Student: The target is an archaeal RidA family protein, with this sequence: MKGIPELPNHPKPVGPYSHCVVANGLVFISGQAPLRPGAKSGEWAAADIGGQTRQCLRNIQSILEELDLGLRSVVRTTVLLSDPGDFAAMNEAYREFFPEEPPARSTVRLGLELPGLRVSIDAIAVYEPQTEE

The binder is an antibody Fv, which starts as: VH: QVQLVQSGAEVKKPGASVKVSCKASGYTGPRLRINWMRQAPGQGLEWMGWIRRLRGKTKYADKFQGRVTFTLDTSISTAYMELSRLRSDDTAVYYCARGIGPFTLTIGYWGQGTLVTVSS VL: DVVMTQSPLSLPVTLGQPASISCRSSQSVLSESGTAYLHWYLQKPGQSPQLLIYKASNRASGVPDRFSGSGSGTDFTLKISRVEAEDVGVYYCMQNLHHPYTFGQGTKLEIK

In silico complex, binder last:
């Protein structure tokens, strides 16, 4: 089963993609830039990697909460870093959101370079509705 | 085929409580909500609130806060609405309703309605 | 609370003629995602409400194409291109973007 959940509290995507897609019991969440709600591209929530990492993860959390899920449902993330030297500082902020049983993760180089952008994060979560058998 | 089947009509005295059941067959998902509406005789429709299947989260219209309780028994796919401290102006047909699909909030399947009459 | 105002409240129509019902909301029902959370229901005599149009302009399954919906933001219209006897009943608009969800007062359509 594949579907695009209604997310009335989230603005339309800025391109030809969905904020999330549900398929086969999984939620696929598009890469989140470190933008506060309503901010324009380039208006990153912070200049530093820690602040940007937190905002990416808050955006993932916001999408999950509208689906009545939480970060505990996340099983995979991909962290895209502009500068490999940010790895340790990114991990410090990231740990705040996944203190126990963290998801599987890839950390890769962010190839799409925009001024000031240091990180983008996507996620896959489990969509586990209770069965009524 | 999605079907919502409600319990039968009830006659109550002022001050009593009523509990209406709604058996909802069909698919399941965390966004599944059972909405409750009512319609007084000769009047329009009024939303009372919803209960969400996942973790039983509820939302009540302020007008009913403190008098209405929604519950859900997922083992038998049945939602309940209990309205307490009944008054004569609670006389109405009570409806349960649910969404047309797992990924939308659009309400489209309604129960047959349950007449609750509150008379002294 | 978002107030939904329908016009007219009583709508006598000659069989085979068009009909139009207006619904105005006191606040926008256009979501951040760009979707209008405005829906139309028909309650035939003695029956539960049935969904006709959802998200302003989408016909529900099994609804004849003589029914259409339009509008955005705060002003919405339901049109019936050619009224048939089976269309008799009370029509309600409803919004489910803002809590509490609210209905219009209803428009009673009758064949004159």
């Amino acid at each position: 089963m594949k579907g695009i959940p209604e997310l009335p509290n989230h603005p339309k995507p800025v391109g030809p993609y969905s904020h999330c897609v549900v398929a086969n019991g999984l939620v696929f969440i598009s890469g989140q830039a470190p933008l506060r709600p309503g901010a324009k591209s380039g208006e990153w929530a912070a200049a530093d990697i820690g602040g940007q990492t937190r905002q990416c993860l808050r955006n993932i959390q916001s999408i999950l909460e509208e689906l009545d899920l939480g970060l505990r449902s996340v099983v995979r993330t991909t962290v895209l870093l502009s500068d490999p030297g940010d790895f340790a500082a990114m991990n410090e902020a990231y740990r705040e959101f996944f203190p126990e049983e963290p998801p599987a993760r890839s950390t890769v180089r962010l190839g799409l370079e925009l001024p000031g952008l240091r990180v983008s994060i996507d996620a896959i979560a489990v969509y586990e509705p209770q069965t009524e058998e | 085929q999605v079907q919502l089947v409600q319990s039968g009509a009830e006659v109550k005295k002022p001050g009593a409580s009523v509990k209406v059941s709604c058996k909802a067959s069909g698919y399941t998902g965390p966004r599944l909500r059972i909405n409750w509406m009512r319609q007084a005789p000769g009047q329009g429709l009024e939303w009372m609130g919803w209960i969400r299947r996942l973790r039983g989260k509820t939302k009540y219209a302020d007008k009913f806060q403190g008098r209405v309780t929604f519950t859900l028994d997922t083992s038998i796919s049945t939602a309940y609405m209990e309205l307490s401290r009944l008054r004569s102006d609670d006389t109405a047909v009570y409806y349960c309703a649910r969404g047309i699909g797992p990924f939308t909030l659009t309400i489209g399947y309604w129960g047959q309605g349950t007449l609750v009459t509150v008379s002294s | 609370d978002v107030v939904m105002t329908q016009s007219p409240l009583s709508l006598p129509v000659t069989l085979g003629q068009p009909a139009s019902i207006s619904c105005r909301s006191s606040q926008s029902v256009l979501s951040e995602s760009g979707t209008a959370y405005l829906h139309w229901y028909l309650q035939k005599p003695g029956q539960s409400p049935q969904l006709l149009i959802y998200k302003a302009s989408n016909r529900a399954s099994g609804v004849p194409d003589r029914f259409s919906g339009s509008g955005s933001g705060t002003d919405f219209t339901l049109k019936i291109s050619r009224v048939e006897a089976e269309d008799v009943g009370v029509y309600y608009c409803m919004q489910n973007l803002h809590h509490p969800y609210t209905f219009g007062q209803g428009t009673k359509l009758e064949i004159k």

How does it sit on the target?

Tutor: All structures and binding effects here are computed, not measured. Numbering runs sequentially along each chain; antibody residues are labelled heavy or light, and unlabelled ones are the target's.

The Fv grips the target's N-terminal loop. Heavy F103 lies against M1, G3, P5 and the strand residue V22. E6 makes hydrogen bonds with heavy T104, the heavy L105 backbone and light Y37, plus a salt bridge with light K55. CDR-L1 follows P8 through H10, while heavy R52 pairs with D68 on another loop.

Student: What happens with heavy P30I/R55G?

Tutor: Predicted binding is far weaker, so the start remains our reference, the best design so far. Heavy P30 in CDR-H1 rests on Y127 and P129, and heavy R55 in CDR-H2 grazes D68. The variant has no reliable pose. Glycine may loosen CDR-H2, but the two effects cannot be separated.

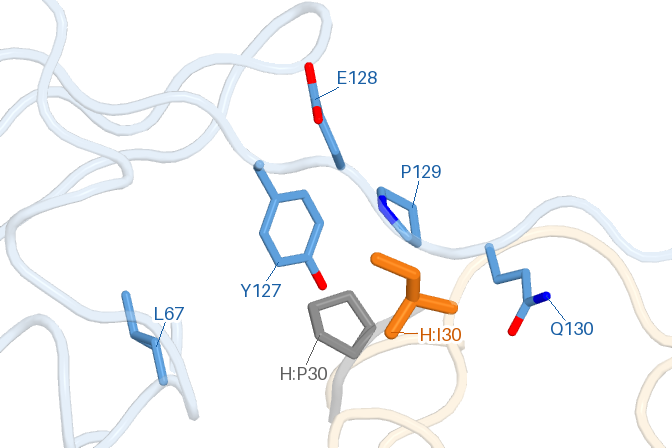
Heavy P30I, laid onto the reference pose near Y127 and P129, with the old side chain gray, the new one orange and target residues blue. These views use one predicted model apiece and draw its polar contacts as dashes; only those that persist from model to model count as bonds in the text.

Student: And light S31A/E32L?

Tutor: This variant is predicted to bind better and becomes the reference. In CDR-L1, light A31 touches P8 as the serine does. Light L32 keeps the backbone hydrogen bond to P8 and the contacts with N9 and H10, and adds P11, although heavy P30 loses Y127. Less polar side chains plausibly suit this proline-rich stretch, but neither mutation can be credited alone.

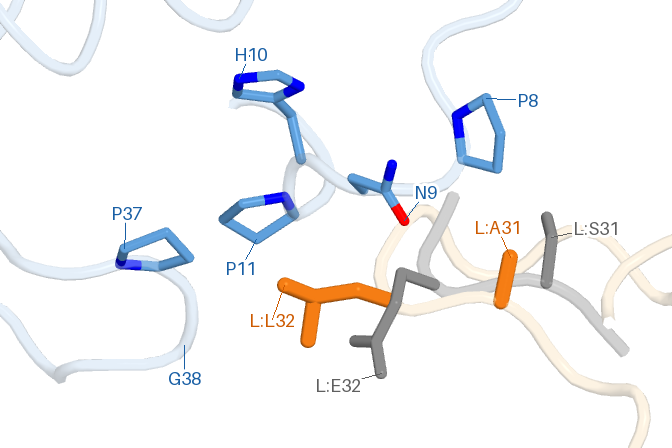
Light S31A/E32L beside target P8, N9, H10 and P11.

Student: What about light A31S/L32G at the same positions?

Tutor: By the model, it is far less likely to bind. The reference's contacts along P8 to P11 give way to an uncertain placement. This variant differs from the start only by glycine at light 32, which suggests that the position needs a side chain, for packing or to steady its hydrogen-bonding backbone.

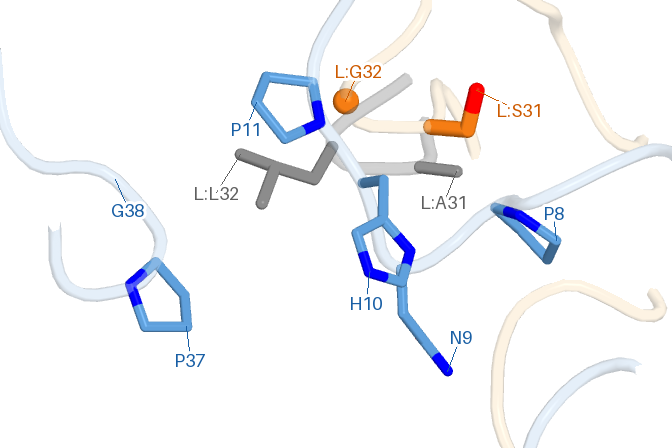
Light A31S/L32G beside the target stretch from P8 to P11.

Student: How does heavy T28H with light Y37W fare?

Tutor: It is predicted to bind much worse. Heavy T28 has no stable target contact, whereas light Y37 hydrogen-bonds to E6 and lies against E6 and P8. Tryptophan is bulkier and lacks the hydroxyl, making it the likelier cause, though there is no dependable pose to check.

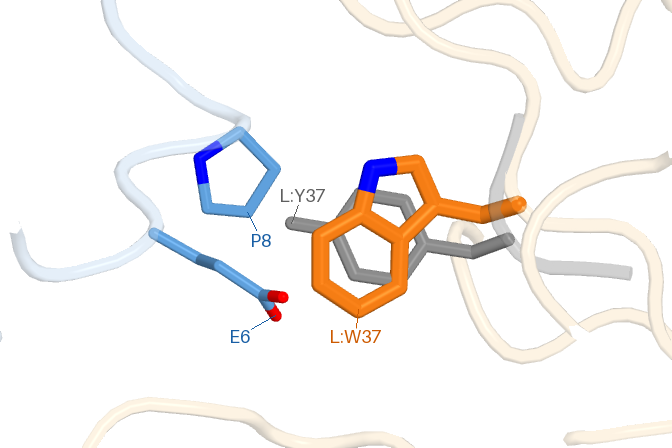
Light Y37W with target E6 and P8.

Student: Suppose we pair heavy P102W with light S33I?

Tutor: Predicted binding is weaker. In CDR-H3, heavy W102 rests on M1, which the proline only brushes. Light I33 retains the serine's P8 contact and backbone bond to H10, adding packing against L7 and H10 and a backbone bond to P8. Heavy R55 also reaches Q130. These gains do not explain the decline, and the reference stands.

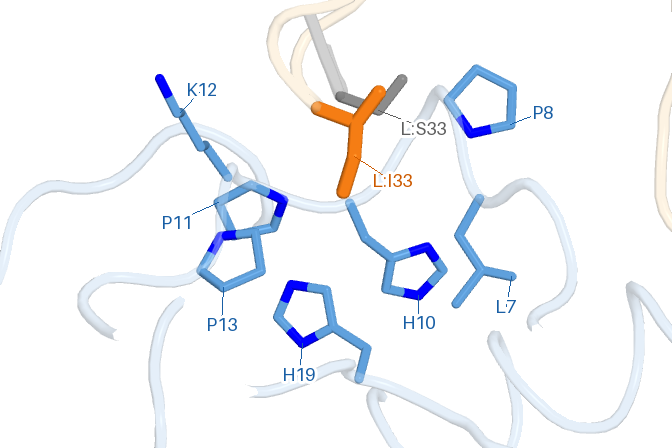
Light S33I among target L7, P8 and H10.

Student: What does light G34L/Y37P do?

Tutor: It makes binding much less likely, by the model. Light L34 settles against K12, which the glycine hardly reaches, and heavy L54 gains L69. However, light P37 loses the tyrosine's hold on E6 and P8. That loss probably outweighs the gains, and proline may also distort the backbone.

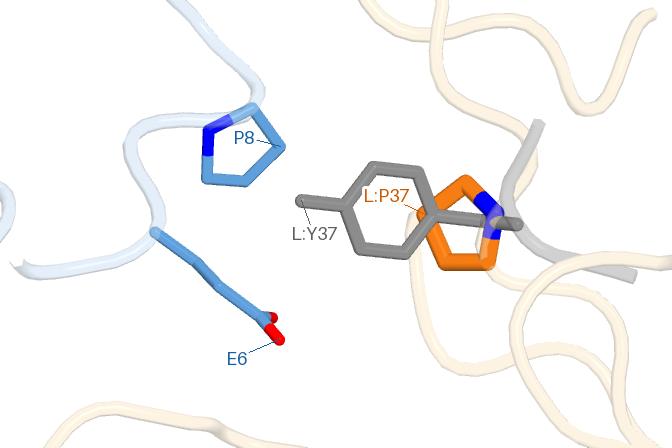
Light Y37P near target E6 and P8.

Student: And heavy T104N with light Y37N?

Tutor: Predicted binding is again far weaker. Both original residues hydrogen-bond to E6, and the variant cannot be placed with confidence. Asparagine can donate hydrogen bonds, but lacks tyrosine's reach and ring. Each of these light Y37 replacements fares badly, which points to the tyrosine, although each comes with another mutation.

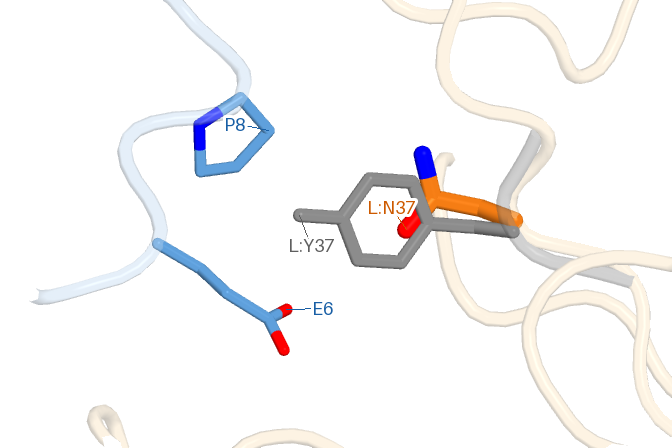
Light Y37N, laid onto the reference pose beside target E6 and P8.

Student: What comes of heavy P30L/R55N?

Tutor: Predicted binding is about the same, so the reference stays. Heavy L30 trades the proline's faint touch on P129 for packing against Y127. Heavy R55, which in this reference forms a salt bridge with D68 and a hydrogen bond to its backbone, becomes an asparagine that just skims D68. Gain and loss may cancel, or both may be small.

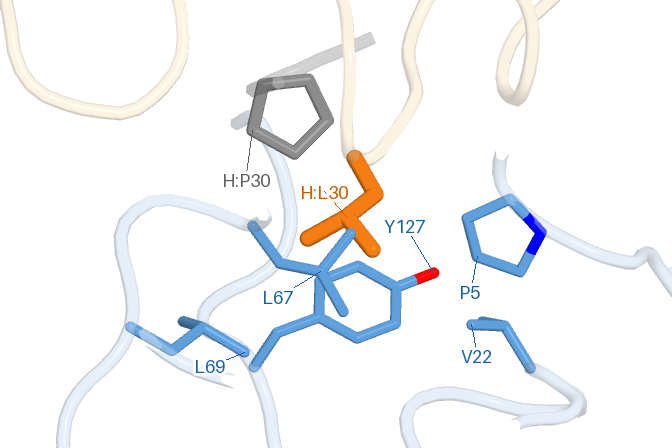
Heavy P30L near target V22, L67 and Y127, with the old binder laid onto the new pose.

Student: How about heavy L54Y/R55H?

Tutor: It is about as likely to bind, by the model, and is not kept. Heavy L54 scarcely meets D68, while the tyrosine covers D68, L69, E128 and P129, and heavy P30 regains Y127. Heavy H55 gives up the arginine's bonds to D68. That salt bridge seems dispensable, at least when packing grows nearby.

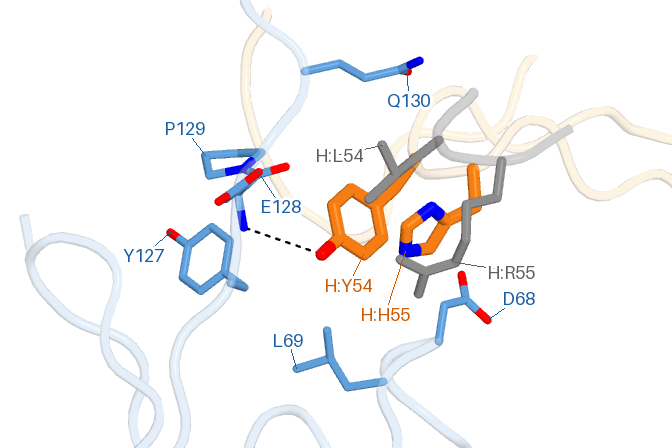
Heavy L54Y/R55H with target D68, L69, E128 and P129.

Student: What is the prediction for heavy F103Y with light G34I?

Tutor: The pair is predicted to bind far worse. In the reference, heavy F103 nestles among M1, G3, P5 and V22 and shares a backbone hydrogen bond with E6, while light G34 only grazes K12. No trustworthy pose emerges for the variant. A hydroxyl may be costly in that nonpolar patch, but replacing the glycine could also strain CDR-L1.

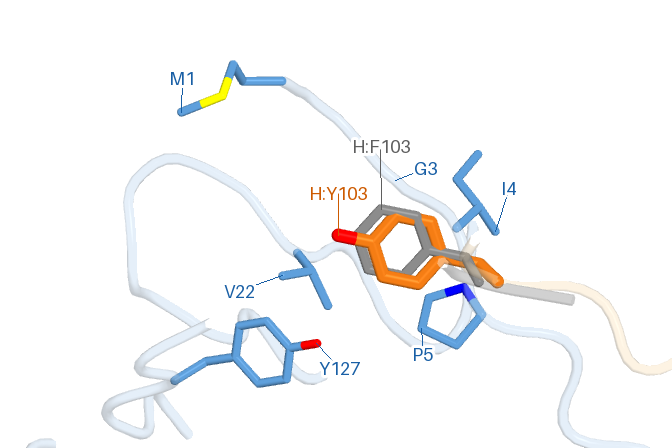
Heavy F103Y among target M1, G3, P5 and V22.

Student: And heavy F103D with light S33Q?

Tutor: Predicted binding is much weaker. The model finds no convincing arrangement, so whether light Q33 keeps the serine's contacts with P8 and H10 is unknown. Aspartate removes the heavy F103 ring and brings charge to a hydrophobic surface, a plausible cause, though the glutamine may contribute.

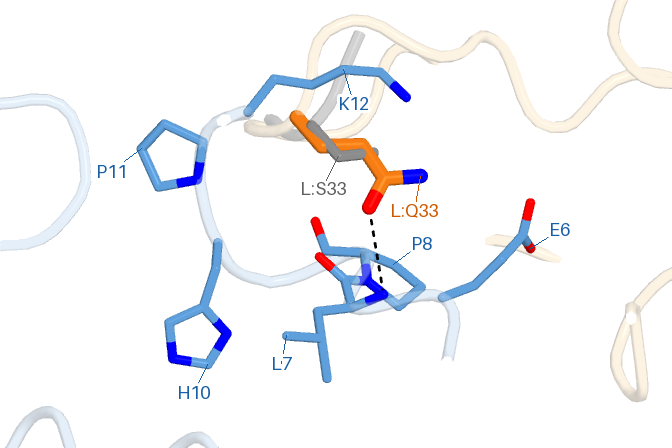
Light S33Q near target L7, P8 and H10.

Student: What about heavy P30I with light S33N?

Tutor: This one is more likely to bind, by the model, and becomes the reference. Where the proline brushes P129, heavy I30 lies against V22, L67 and Y127. Light N33 keeps the P8 contact and H10 backbone bond, adding L7 and a backbone bond to P8. Elsewhere, heavy R52 bonds to the L67 backbone, heavy L54 meets Y127 and heavy K57 meets D68, while light K55 loses its packing against E6.

Fuller hydrophobic coverage may help, though the credit cannot be divided. Since heavy I30 is accommodated here, glycine looks the likelier problem in heavy P30I/R55G.

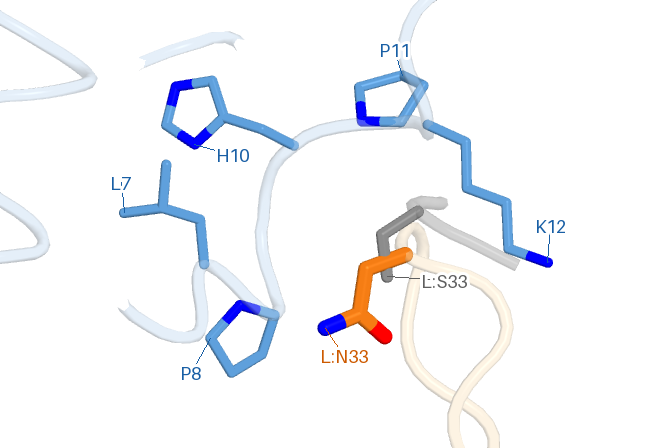
Light S33N alongside target L7, P8 and H10.

Student: How does heavy R52Y with light A36N compare?

Tutor: Predicted binding is stronger, and both mutations are carried forward. Heavy R52 has a salt bridge with D68 and a bond to the L67 backbone; the tyrosine instead lies along E66, L67 and D68, at the end of a helix, and hydrogen-bonds to the E66 backbone. The pose shifts: heavy L54 gains L69, and heavy R55 gains packing and a backbone bond with D68. Meanwhile heavy I30 loses Y127, heavy R31 loses L67, and heavy R33 loses a salt bridge with D68. Light 36 has no lasting target contact before or after, so the tyrosine is the more visible explanation, but an indirect effect of the asparagine remains possible.

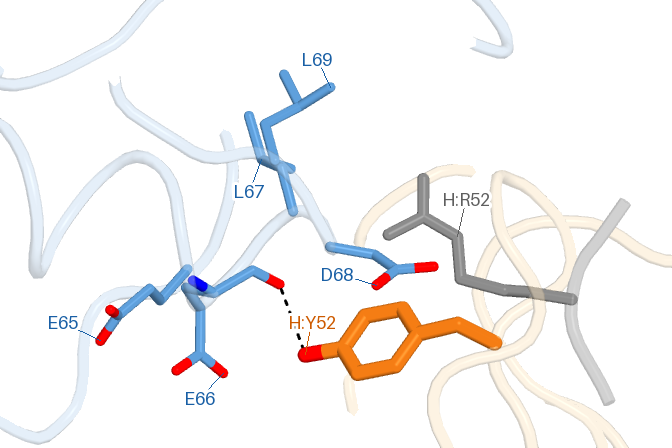
Heavy R52Y beside target E66, L67 and D68.

Student: And heavy F103K with light A31W?

Tutor: That variant is predicted to bind far worse. Heavy F103 now contacts G3, P5, V22, L67 and Y127, and light A31 sits against P8; after the mutations, no pose is credible. Lysine may put charge in the hydrophobic patch, tryptophan may crowd P8, or both.

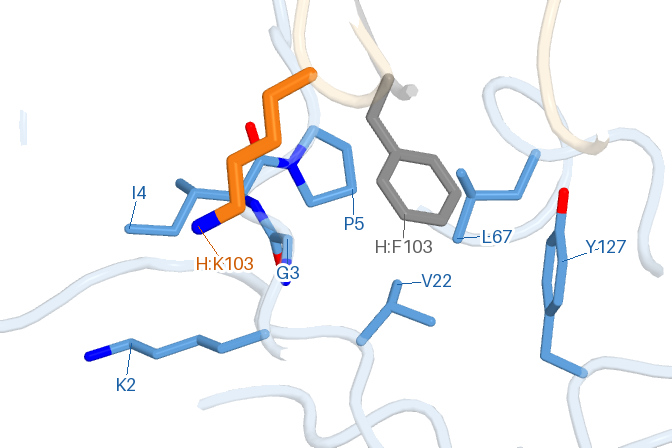
Heavy F103K, laid onto the reference pose among target G3, P5, V22, L67 and Y127.

Student: Which design is best overall?

Tutor: The one carrying heavy P30I/R52Y and light S31A/E32L/S33N/A36N. Its predicted binding is far stronger than the start's, and its interface is modelled with confidence. Its sequence is: VH: QVQLVQSGAEVKKPGASVKVSCKASGYTGIRLRINWMRQAPGQGLEWMGWIYRLRGKTKYADKFQGRVTFTLDTSISTAYMELSRLRSDDTAVYYCARGIGPFTLTIGYWGQGTLVTVSS VL: DVVMTQSPLSLPVTLGQPASISCRSSQSVLALNGTNYLHWYLQKPGQSPQLLIYKASNRASGVPDRFSGSGSGTDFTLKISRVEAEDVGVYYCMQNLHHPYTFGQGTKLEIK

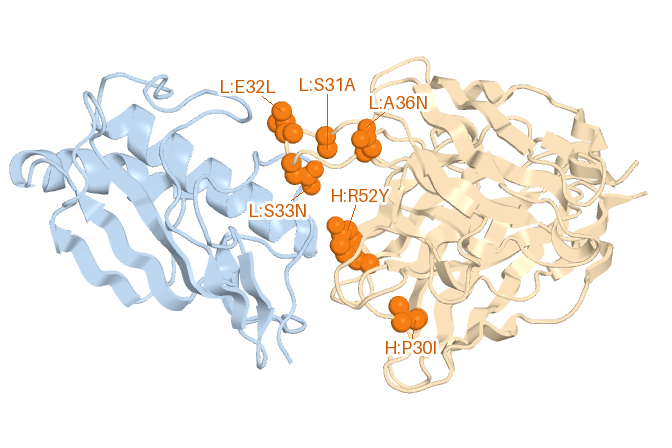
The whole final complex, with the target pale blue, the binder pale orange and side chains that differ from the start as orange spheres.

Student: So what does this target want from a binder?

Tutor: The predictions favor phenylalanine at heavy 103, against the hydrophobic patch around P5, V22 and Y127, and polar partners for E6: light Y37, light K55 and the heavy L105 backbone. Along P8 to H10, they favor backbone pairing, with small light A31, nonpolar light L32 and polar light N33. Around E66 to L69, they favor aromatic heavy Y52, packing from heavy L54 and R55, and a salt bridge from heavy R33 to E66. Heavy 30 accepts an aliphatic side chain.

With the caution that all these mutations come in pairs, the predictions argue against adding charge or a hydroxyl at heavy 103, replacing light Y37, or placing glycine at light 32 or heavy 55.